# Mutations in a nanobody designed against an Agaricales protein

The target was a Ser-Thr-rich glycosyl-phosphatidyl-inositol-anchored membrane family-domain-containing protein from Agaricales.

Target sequence: MKFFATLLASSFTVATVAAQFGSALVINTPARLVEGQSALLTWSGGVAPYELSVQAGNAPGKTLEDLGKQDGTSFTWQVDIAAGTSVEFEVVDSAGSVAQSAAVTIQ

Starting nanobody, numbered sequentially: DVQLQESGGGSVQAGGSLTLSCTASGLGLYFNSTGWYRQAPGKERELIATIRRNGRARYKDSVQGRFIITRDNTGDNTKSTVTLQMNRLKPEDTAVYYCNTVYHYSTDQTWGQGTRVTVSS

This is the structural model for those sequences.
Amino acid sequence: MKFFATLLASSFTVATVAAQFGSALVINTPARLVEGQSALLTWSGGVAPYELSVQAGNAPGKTLEDLGKQDGTSFTWQVDIAAGTSVEFEVVDSAGSVAQSAAVTIQ
Amino acid sequence: DVQLQESGGGSVQAGGSLTLSCTASGLGLYFNSTGWYRQAPGKERELIATIRRNGRARYKDSVQGRFIITRDNTGDNTKSTVTLQMNRLKPEDTAVYYCNTVYHYSTDQTWGQGTRVTVSS
Repeated sequence: MKFFATLLASSFTVATVAAQFGSALVINTPARLVEGQSALLTWSGGVAPYELSVQAGNAPGKTLEDLGKQDGTSFTWQVDIAAGTSVEFEVVDSAGSVAQSAAVTIQ
Repeated sequence: DVQLQESGGGSVQAGGSLTLSCTASGLGLYFNSTGWYRQAPGKERELIATIRRNGRARYKDSVQGRFIITRDNTGDNTKSTVTLQMNRLKPEDTAVYYCNTVYHYSTDQTWGQGTRVTVSS
């Protein structure tokens, strides 16, 4: 039924089209960062491969640490920036899109 | 997980030098980074130096300029020996030193027995 299929497709299509249309590049903000522990950084969307970096919090463009090329959408970071430092994460995809997390103060 | 083995500790006079080594057994793992930690008696274990798979090193301020972390990257990164050269040692550097390696997709940390460094006045 075209009418019924359209209604199902509109519910499914909105979610499916967003997923297939190369979702906007988004990097997740870690809930907690502790100096000396590891943190799993995750992002989604964009076009692989990516470049991942740690930026000074609320000062994008001031790179504190270059985490390098990423083929996937996650990276386990050994937190080696001093407690008290405000950081945010930046990911750049292969198409030149840029996403940034919110700032987190390392504990 | 591969167990890491620390070696090279010992006793030295203040101002002296030591070189620590971190070796892994059963290498088939892909490393993101290796860190050197130390734990003085009654204190928390602290991260003092890291080296990334790409060779970039970072240091805690208390050791910057005195300690040098290096990695023998002679192949495809399936085997790694990480070295910590410690120069101009001070009594406050006295601790048990541990290495720890972060693997892809894992936040688990496995600790060895460490290697003791004692720096006397």

All structures and binding effects below are plausible estimates from computation, and none was measured.

## Arg52 to Met, Arg56 to Asn, Arg58 to Lys

In the starting design, the first baseline, these CDR2 arginines formed salt bridges with the target: Arg52 and Arg58 with Glu65 and Asp80, and Arg56 with Asp66. Introducing the mutations gave a large decline in predicted binding. No reliable complex emerged, probably because one lysine could not replace three arginines against this acidic patch.

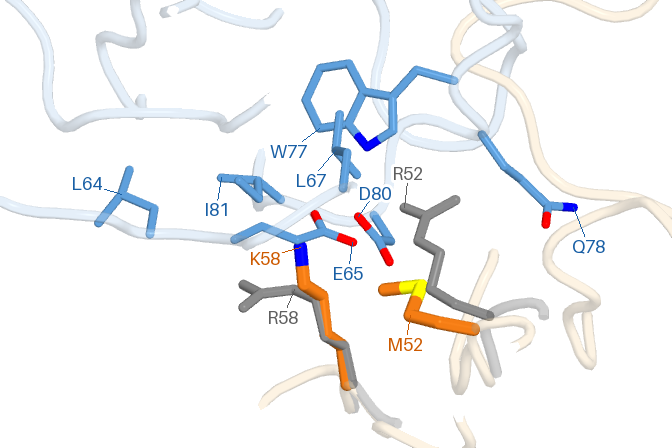
Arg52 to Met and Arg58 to Lys are overlaid on the baseline pose (old side chains gray, new orange) near target Glu65 and Asp80 (blue). In every panel, a dashed line is a polar contact in that particular model; the discussion ignores those that don't recur across predictions.

## Thr34 to Gln, Arg52 to His, Arg58 to His, His104 to Gln

The arginines paired with target Glu65 and Asp80, while Thr34 and His104 grazed target Gln78 and Ser74, respectively. Predicted affinity decreased sharply relative to the baseline. Both new histidines reached the acidic residues without forming salt bridges, suggesting that mostly neutral rings were poor substitutes for positive charge.

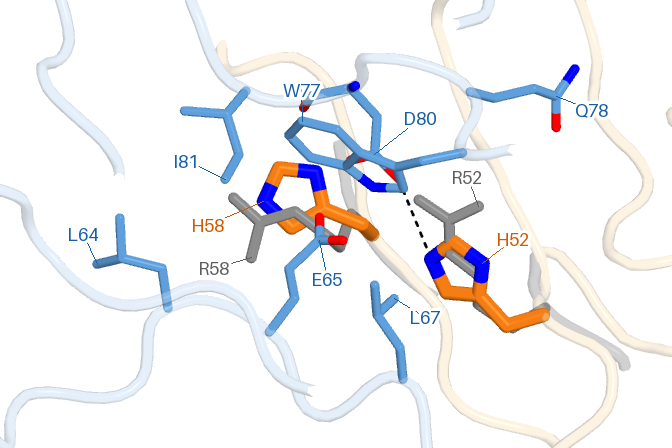
Arg58 to His and Arg52 to His are shown with target Glu65, Leu67 and Asp80.

## Ser33 to Gly, Val102 to Ser, His104 to Tyr, Tyr105 to Leu

Ser33 hydrogen-bonded to target Gln78, Val102 rested against target Thr76 and Gln78, and the other two made marginal contact. The variant's computed binding outlook was strongly negative. Its placement was uncertain, possibly because it removed both a hydroxyl and nonpolar packing around target Gln78.

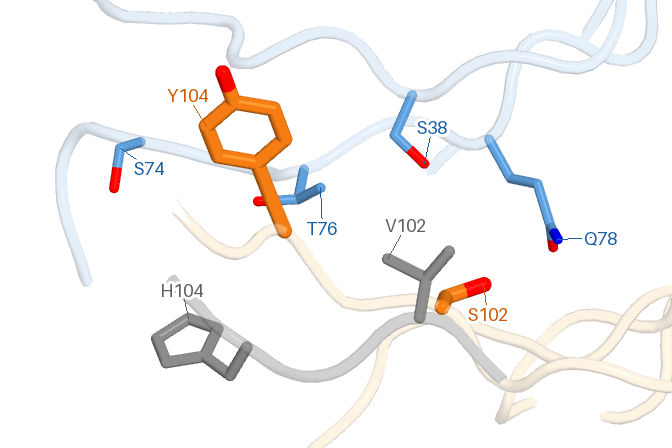
His104 to Tyr and Val102 to Ser are overlaid on the baseline pose near target Thr76 and Gln78.

## Asn32 to His, Ser33 to Tyr, Tyr105 to Phe

Asn32 contacted target Phe75 and the Thr76 backbone, Ser33 bonded to target Gln78, and Tyr105 skimmed the same strand. For the complex, this was a strongly affinity-reducing change in the prediction. No dependable pose resulted; two rings in CDR1 may have crowded the strand.

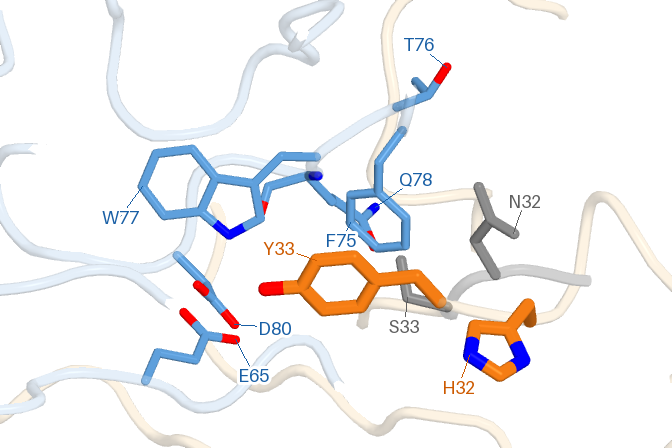
Ser33 to Tyr and Asn32 to His are overlaid on the baseline pose near target Phe75 and Gln78.

## Thr34 to Ser, Tyr103 to Leu, Tyr105 to Asp

All three original residues only brushed the target strand from Ser74 to Gln78. The mutations appeared beneficial to predicted binding and entered the baseline. The replacements remained peripheral, but binder Thr50 gained packing against target Gln78, and binder Gln109 a hydrogen bond to the target's Gly36 backbone. Smaller side chains may have let neighbors settle closer.

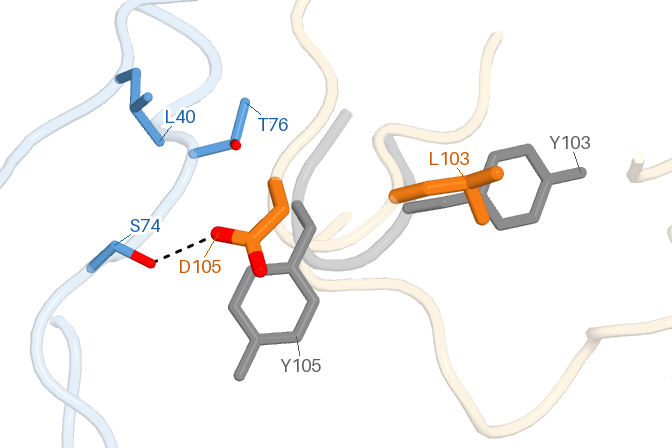
Tyr105 to Asp and Tyr103 to Leu are shown with target Leu40, Ser74 and Thr76.

## Leu29 to Asp, Arg56 to Tyr, Ser106 to Thr, Gln109 to Met

Leu29 had no consistent partner, Arg56 paired with target Asp66, Ser106 grazed target Thr76, and Gln109 bonded to target Gly36. Against the baseline, the predicted advantage went to the variant, and all four mutations were retained.

Met109 lay against target Gln37, Ser38 and Gln78, Thr106 made a backbone hydrogen bond to target Thr76, and binder Asn100 bonded to target Gln78. Asp29 and Tyr56 made no stable contact. The gains, including flexible methionine's broader packing, presumably outweighed the lost salt bridge and some lost packing elsewhere.

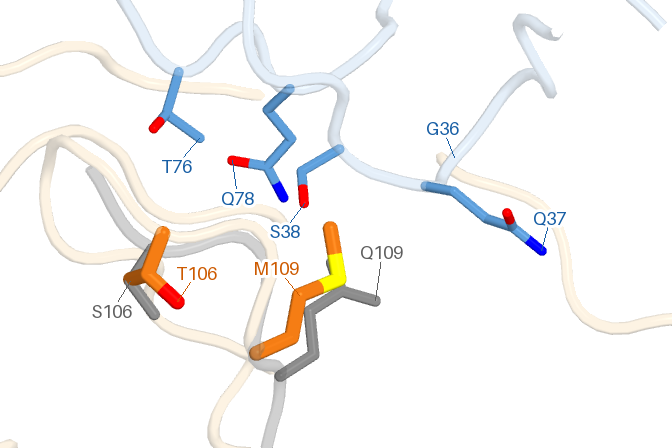
Gln109 to Met and Ser106 to Thr are shown with target Gln37, Ser38, Thr76 and Gln78.

## Asn32 to His, Val102 to Arg, Leu103 to Val

Asn32 and Val102 sat against target Thr76, which Leu103 touched lightly. Introducing the mutations produced a steep decline in modelled binding. The binder could not be placed reliably, perhaps because histidine and arginine were too bulky beside that threonine.

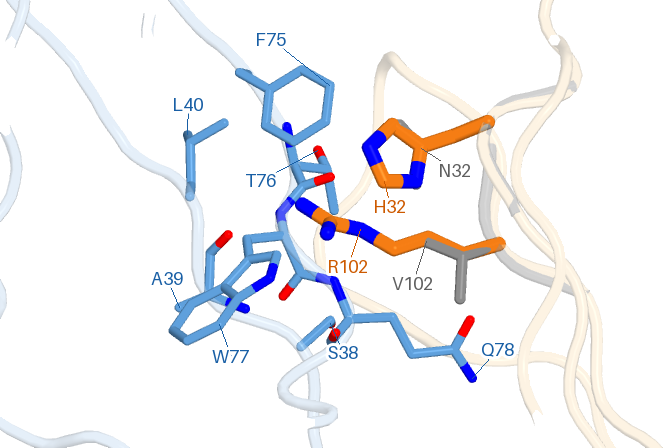
Val102 to Arg and Asn32 to His are overlaid on the baseline pose near target Thr76 and Gln78.

## Asn32 to Thr, Ala57 to Thr, Leu103 to Gly, Thr107 to Val

Asn32 bonded to target Thr76, Leu103 grazed it, Ala57 lacked a partner, and Thr107 lined target Ser38 to Leu40. Predicted affinity decreased relative to the baseline. Thr32 and Val107 preserved the backbone-mediated hydrogen bonds, but binder Arg58 lost its salt bridge to target Asp80, a possible indirect cause.

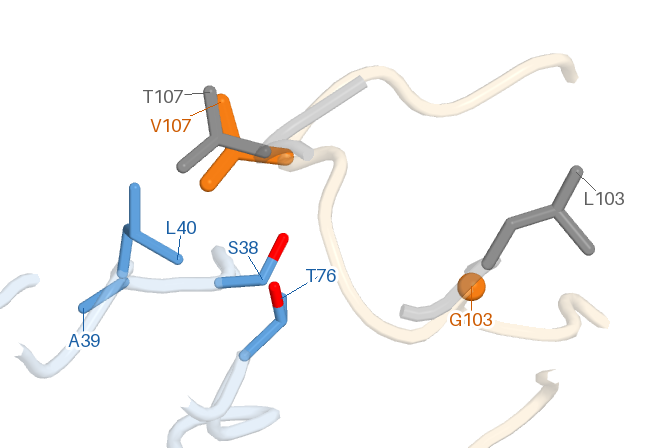
Thr107 to Val and Leu103 to Gly are shown with target Ser38, Leu40 and Thr76.

## Ser33 to Thr, Ser34 to Lys, Thr106 to Asn, Thr107 to Gln

Ser33 bonded to target Gln78, Ser34 brushed it, and the threonines made backbone hydrogen bonds to target Thr76 and Ser38. The predicted binding outlook was strongly negative. No credible complex formed; four larger side chains may have prevented the close approach those bonds require.

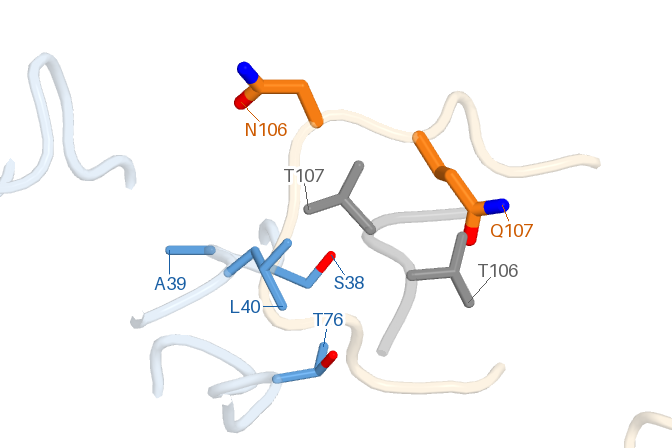
Thr107 to Gln and Thr106 to Asn are overlaid on the baseline pose near target Ser38 and Thr76.

## Arg58 to Tyr, Leu103 to Lys, Asp105 to Ser, Thr106 to Ile

Arg58 bridged target Glu65 and Asp80. The other three bordered target Thr76, with Asp105 now also hydrogen-bonded to target Ser74. In the modelled complex, the change was strongly affinity-reducing. The pose was unresolved, with the loss of arginine's charge a plausible contributor.

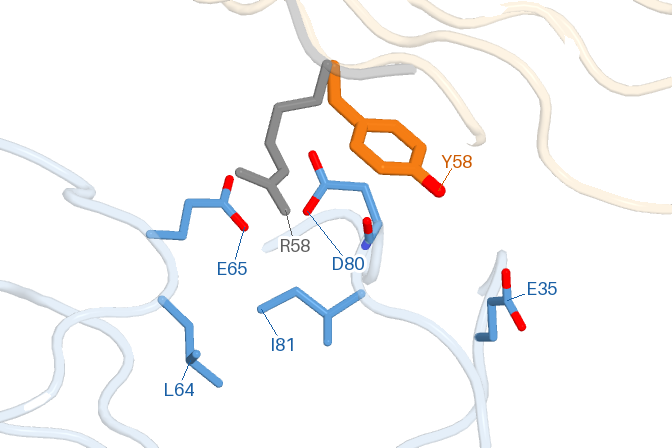
Arg58 to Tyr is overlaid on the baseline pose near target Glu65 and Asp80.

## Arg53 to Ser, Asn54 to Asp, His104 to Arg

Arg53 and Asn54 had no lasting target contact, and His104 just reached target Thr76. The mutations appeared beneficial to computed binding and were carried forward. The new residues were equally peripheral. Binder Thr107 regained packing against target Ser38, while binder Val102 lost its packing against target Thr76. These shifts did not clearly explain the gain.

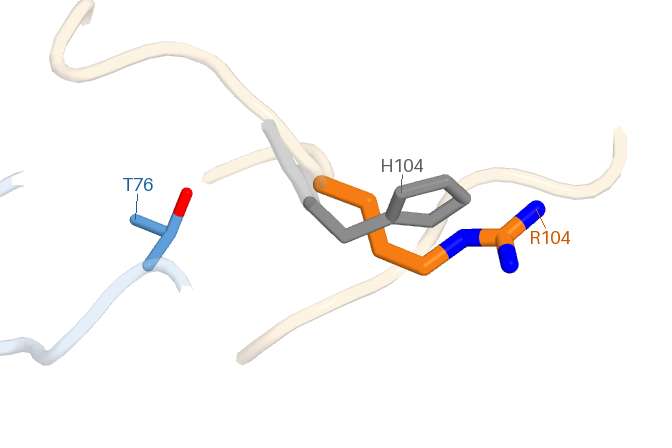
His104 to Arg is shown with target Thr76.

## Arg52 to His, Tyr56 to Leu, Arg58 to Thr, Leu103 to Phe

Both arginines paired with target Glu65, which Tyr56 now also contacted; Arg58 additionally bridged to target Asp80, and Leu103 skimmed target Thr76. The predicted advantage lay heavily with the baseline. The variant had no trustworthy pose, probably because the acidic patch lost both positive partners.

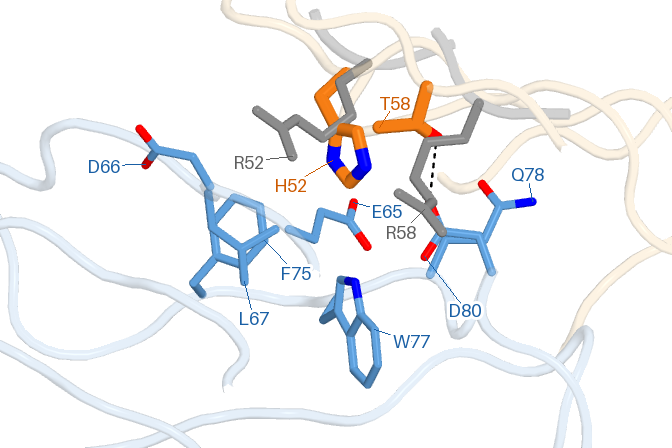
Arg58 to Thr and Arg52 to His are shown with target Glu65, Asp66 and Asp80.

## Asn32 to Ser, Tyr56 to Leu, Leu103 to Gly

Asn32 bonded to and packed against target Thr76, Leu103 grazed it, and Tyr56 leaned on target Glu65. Introducing the mutations brought a large decline in predicted binding. Ser32 kept only the hydrogen bond, Leu56 merely brushed target Asp66, and Gly103 stayed marginal. Reduced packing and a more flexible CDR3 may both have contributed.

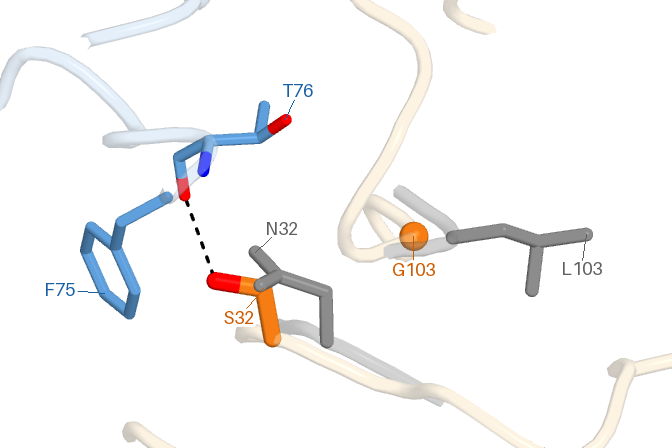
Asn32 to Ser and Leu103 to Gly are shown with target Phe75 and Thr76.

## Thr50 to Lys, Arg58 to Lys, Asp105 to Gln

Thr50 hydrogen-bonded to target Asp80, Arg58 bridged target Glu65 and Asp80, and Asp105 bonded to target Ser74 and Thr76. Expected affinity fell far below the baseline. Lys50 took over both salt bridges, Lys58 made neither, and Gln105 kept its predecessor's bonds. Charge alone therefore seemed insufficient; arginine's flat, multiply hydrogen-bonding end group may have mattered.

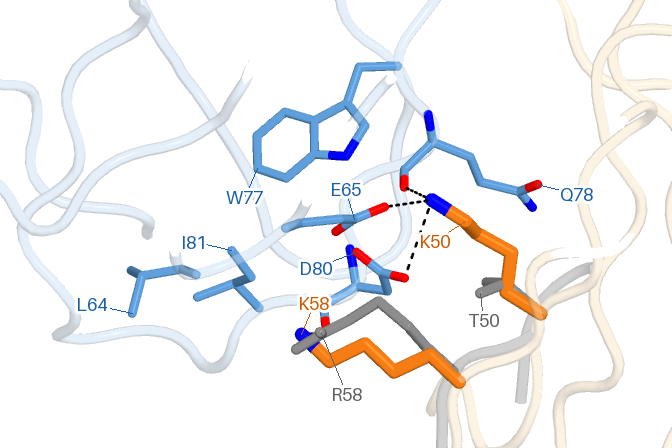
Arg58 to Lys and Thr50 to Lys are shown with target Glu65, Gln78 and Asp80.

## Leu103 to Gly, Arg104 to Ser, Met109 to Glu

Met109 covered target Gln37, Ser38 and Gln78, while the other two lightly touched target Thr76. The modelled binding outlook was strongly negative. No convincing pose was found, possibly reflecting the cost of burying glutamate's charge or loosening the loop with glycine.

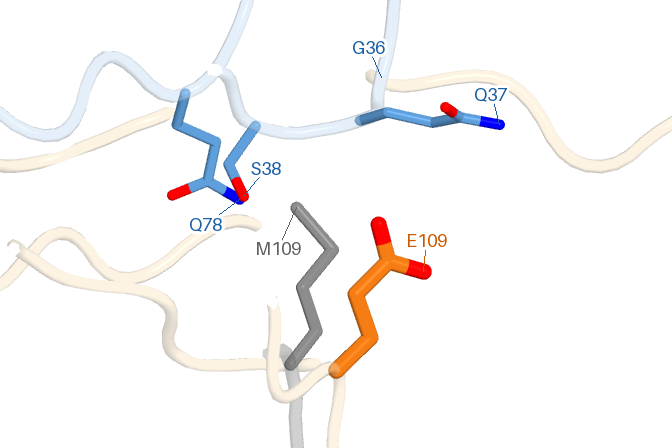
Met109 to Glu is overlaid on the baseline pose near target Gln37, Ser38 and Gln78.

## Thr50 to Asn, Arg52 to Met, Met109 to Tyr

Thr50 bonded to target Asp80, Arg52 paired with target Glu65, and Met109 rested on target Gln37, Ser38 and Gln78. For the complex, the variant was predicted to be strongly affinity-reducing. Its contacts could not be assigned, but a missing salt bridge and a rigid ring at position 109 were plausible liabilities.

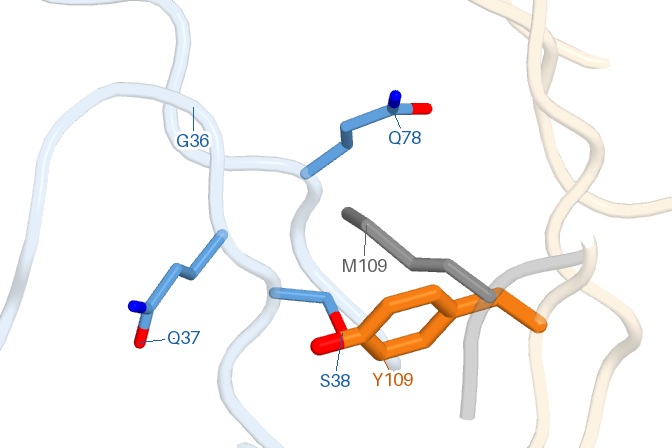
Met109 to Tyr is overlaid on the baseline pose near target Gln37, Ser38 and Gln78.

## Ser33 to Leu, Tyr56 to Asp, Arg58 to Tyr, Thr106 to Asp

Ser33 and Thr106 bonded to target Gln78 and Thr76, respectively, while Tyr56 and Arg58 faced the acidic patch. The mutations appeared highly detrimental to predicted binding. No reliable arrangement emerged; removing arginine while adding aspartate near target Glu65 probably introduced repulsion.

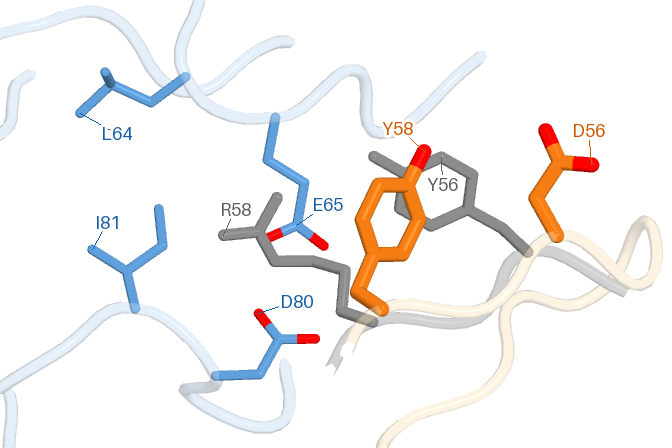
Arg58 to Tyr and Tyr56 to Asp are overlaid on the baseline pose near target Glu65 and Asp80.

## Final design and target preferences

The best design carried Leu29 to Asp, Thr34 to Ser, Arg53 to Ser, Asn54 to Asp, Arg56 to Tyr, Tyr103 to Leu, His104 to Arg, Tyr105 to Asp, Ser106 to Thr and Gln109 to Met. Its interface was modelled confidently, and its predicted binding far exceeded that of the start.

Final sequence: DVQLQESGGGSVQAGGSLTLSCTASGLGDYFNSSGWYRQAPGKERELIATIRSDGYARYKDSVQGRFIITRDNTGDNTKSTVTLQMNRLKPEDTAVYYCNTVLRDTTDMTWGQGTRVTVSS

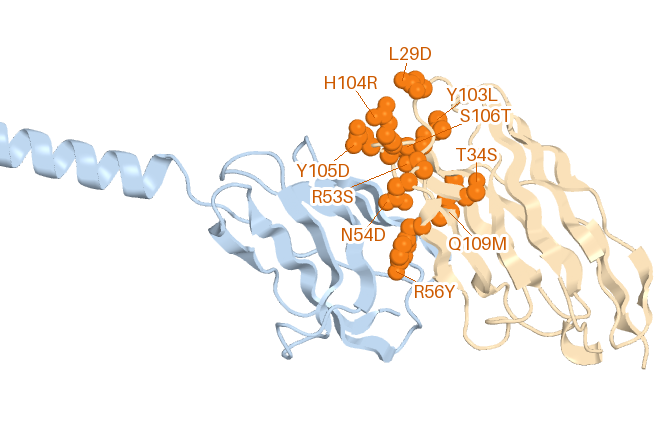
The final complex is shown with the target pale blue, the binder pale orange and the mutated side chains as orange spheres.

Because mutations always came in groups, individual preferences remained inferences. The predictions favored arginine at binder positions 52 and 58, supported by Thr50, against the target's Glu65 and Asp80 patch; arginine at 56 was dispensable. Along target Ser74 to Gln78, they favored the binder's compact polar residues Asn32, Ser33, Asn100, Asp105 and Thr106. Against target Gln37 to Leu40, they favored Thr107 and the flexible, nonpolar Met109. Binder framework residues Tyr37, Leu47 and Lys60 also made contacts but were never varied.

The predictions disfavored variants that replaced either key arginine, even with lysine at 58, enlarged binder residues 32 or 33, placed glycine at 103, or put an acidic or aromatic side chain at 109.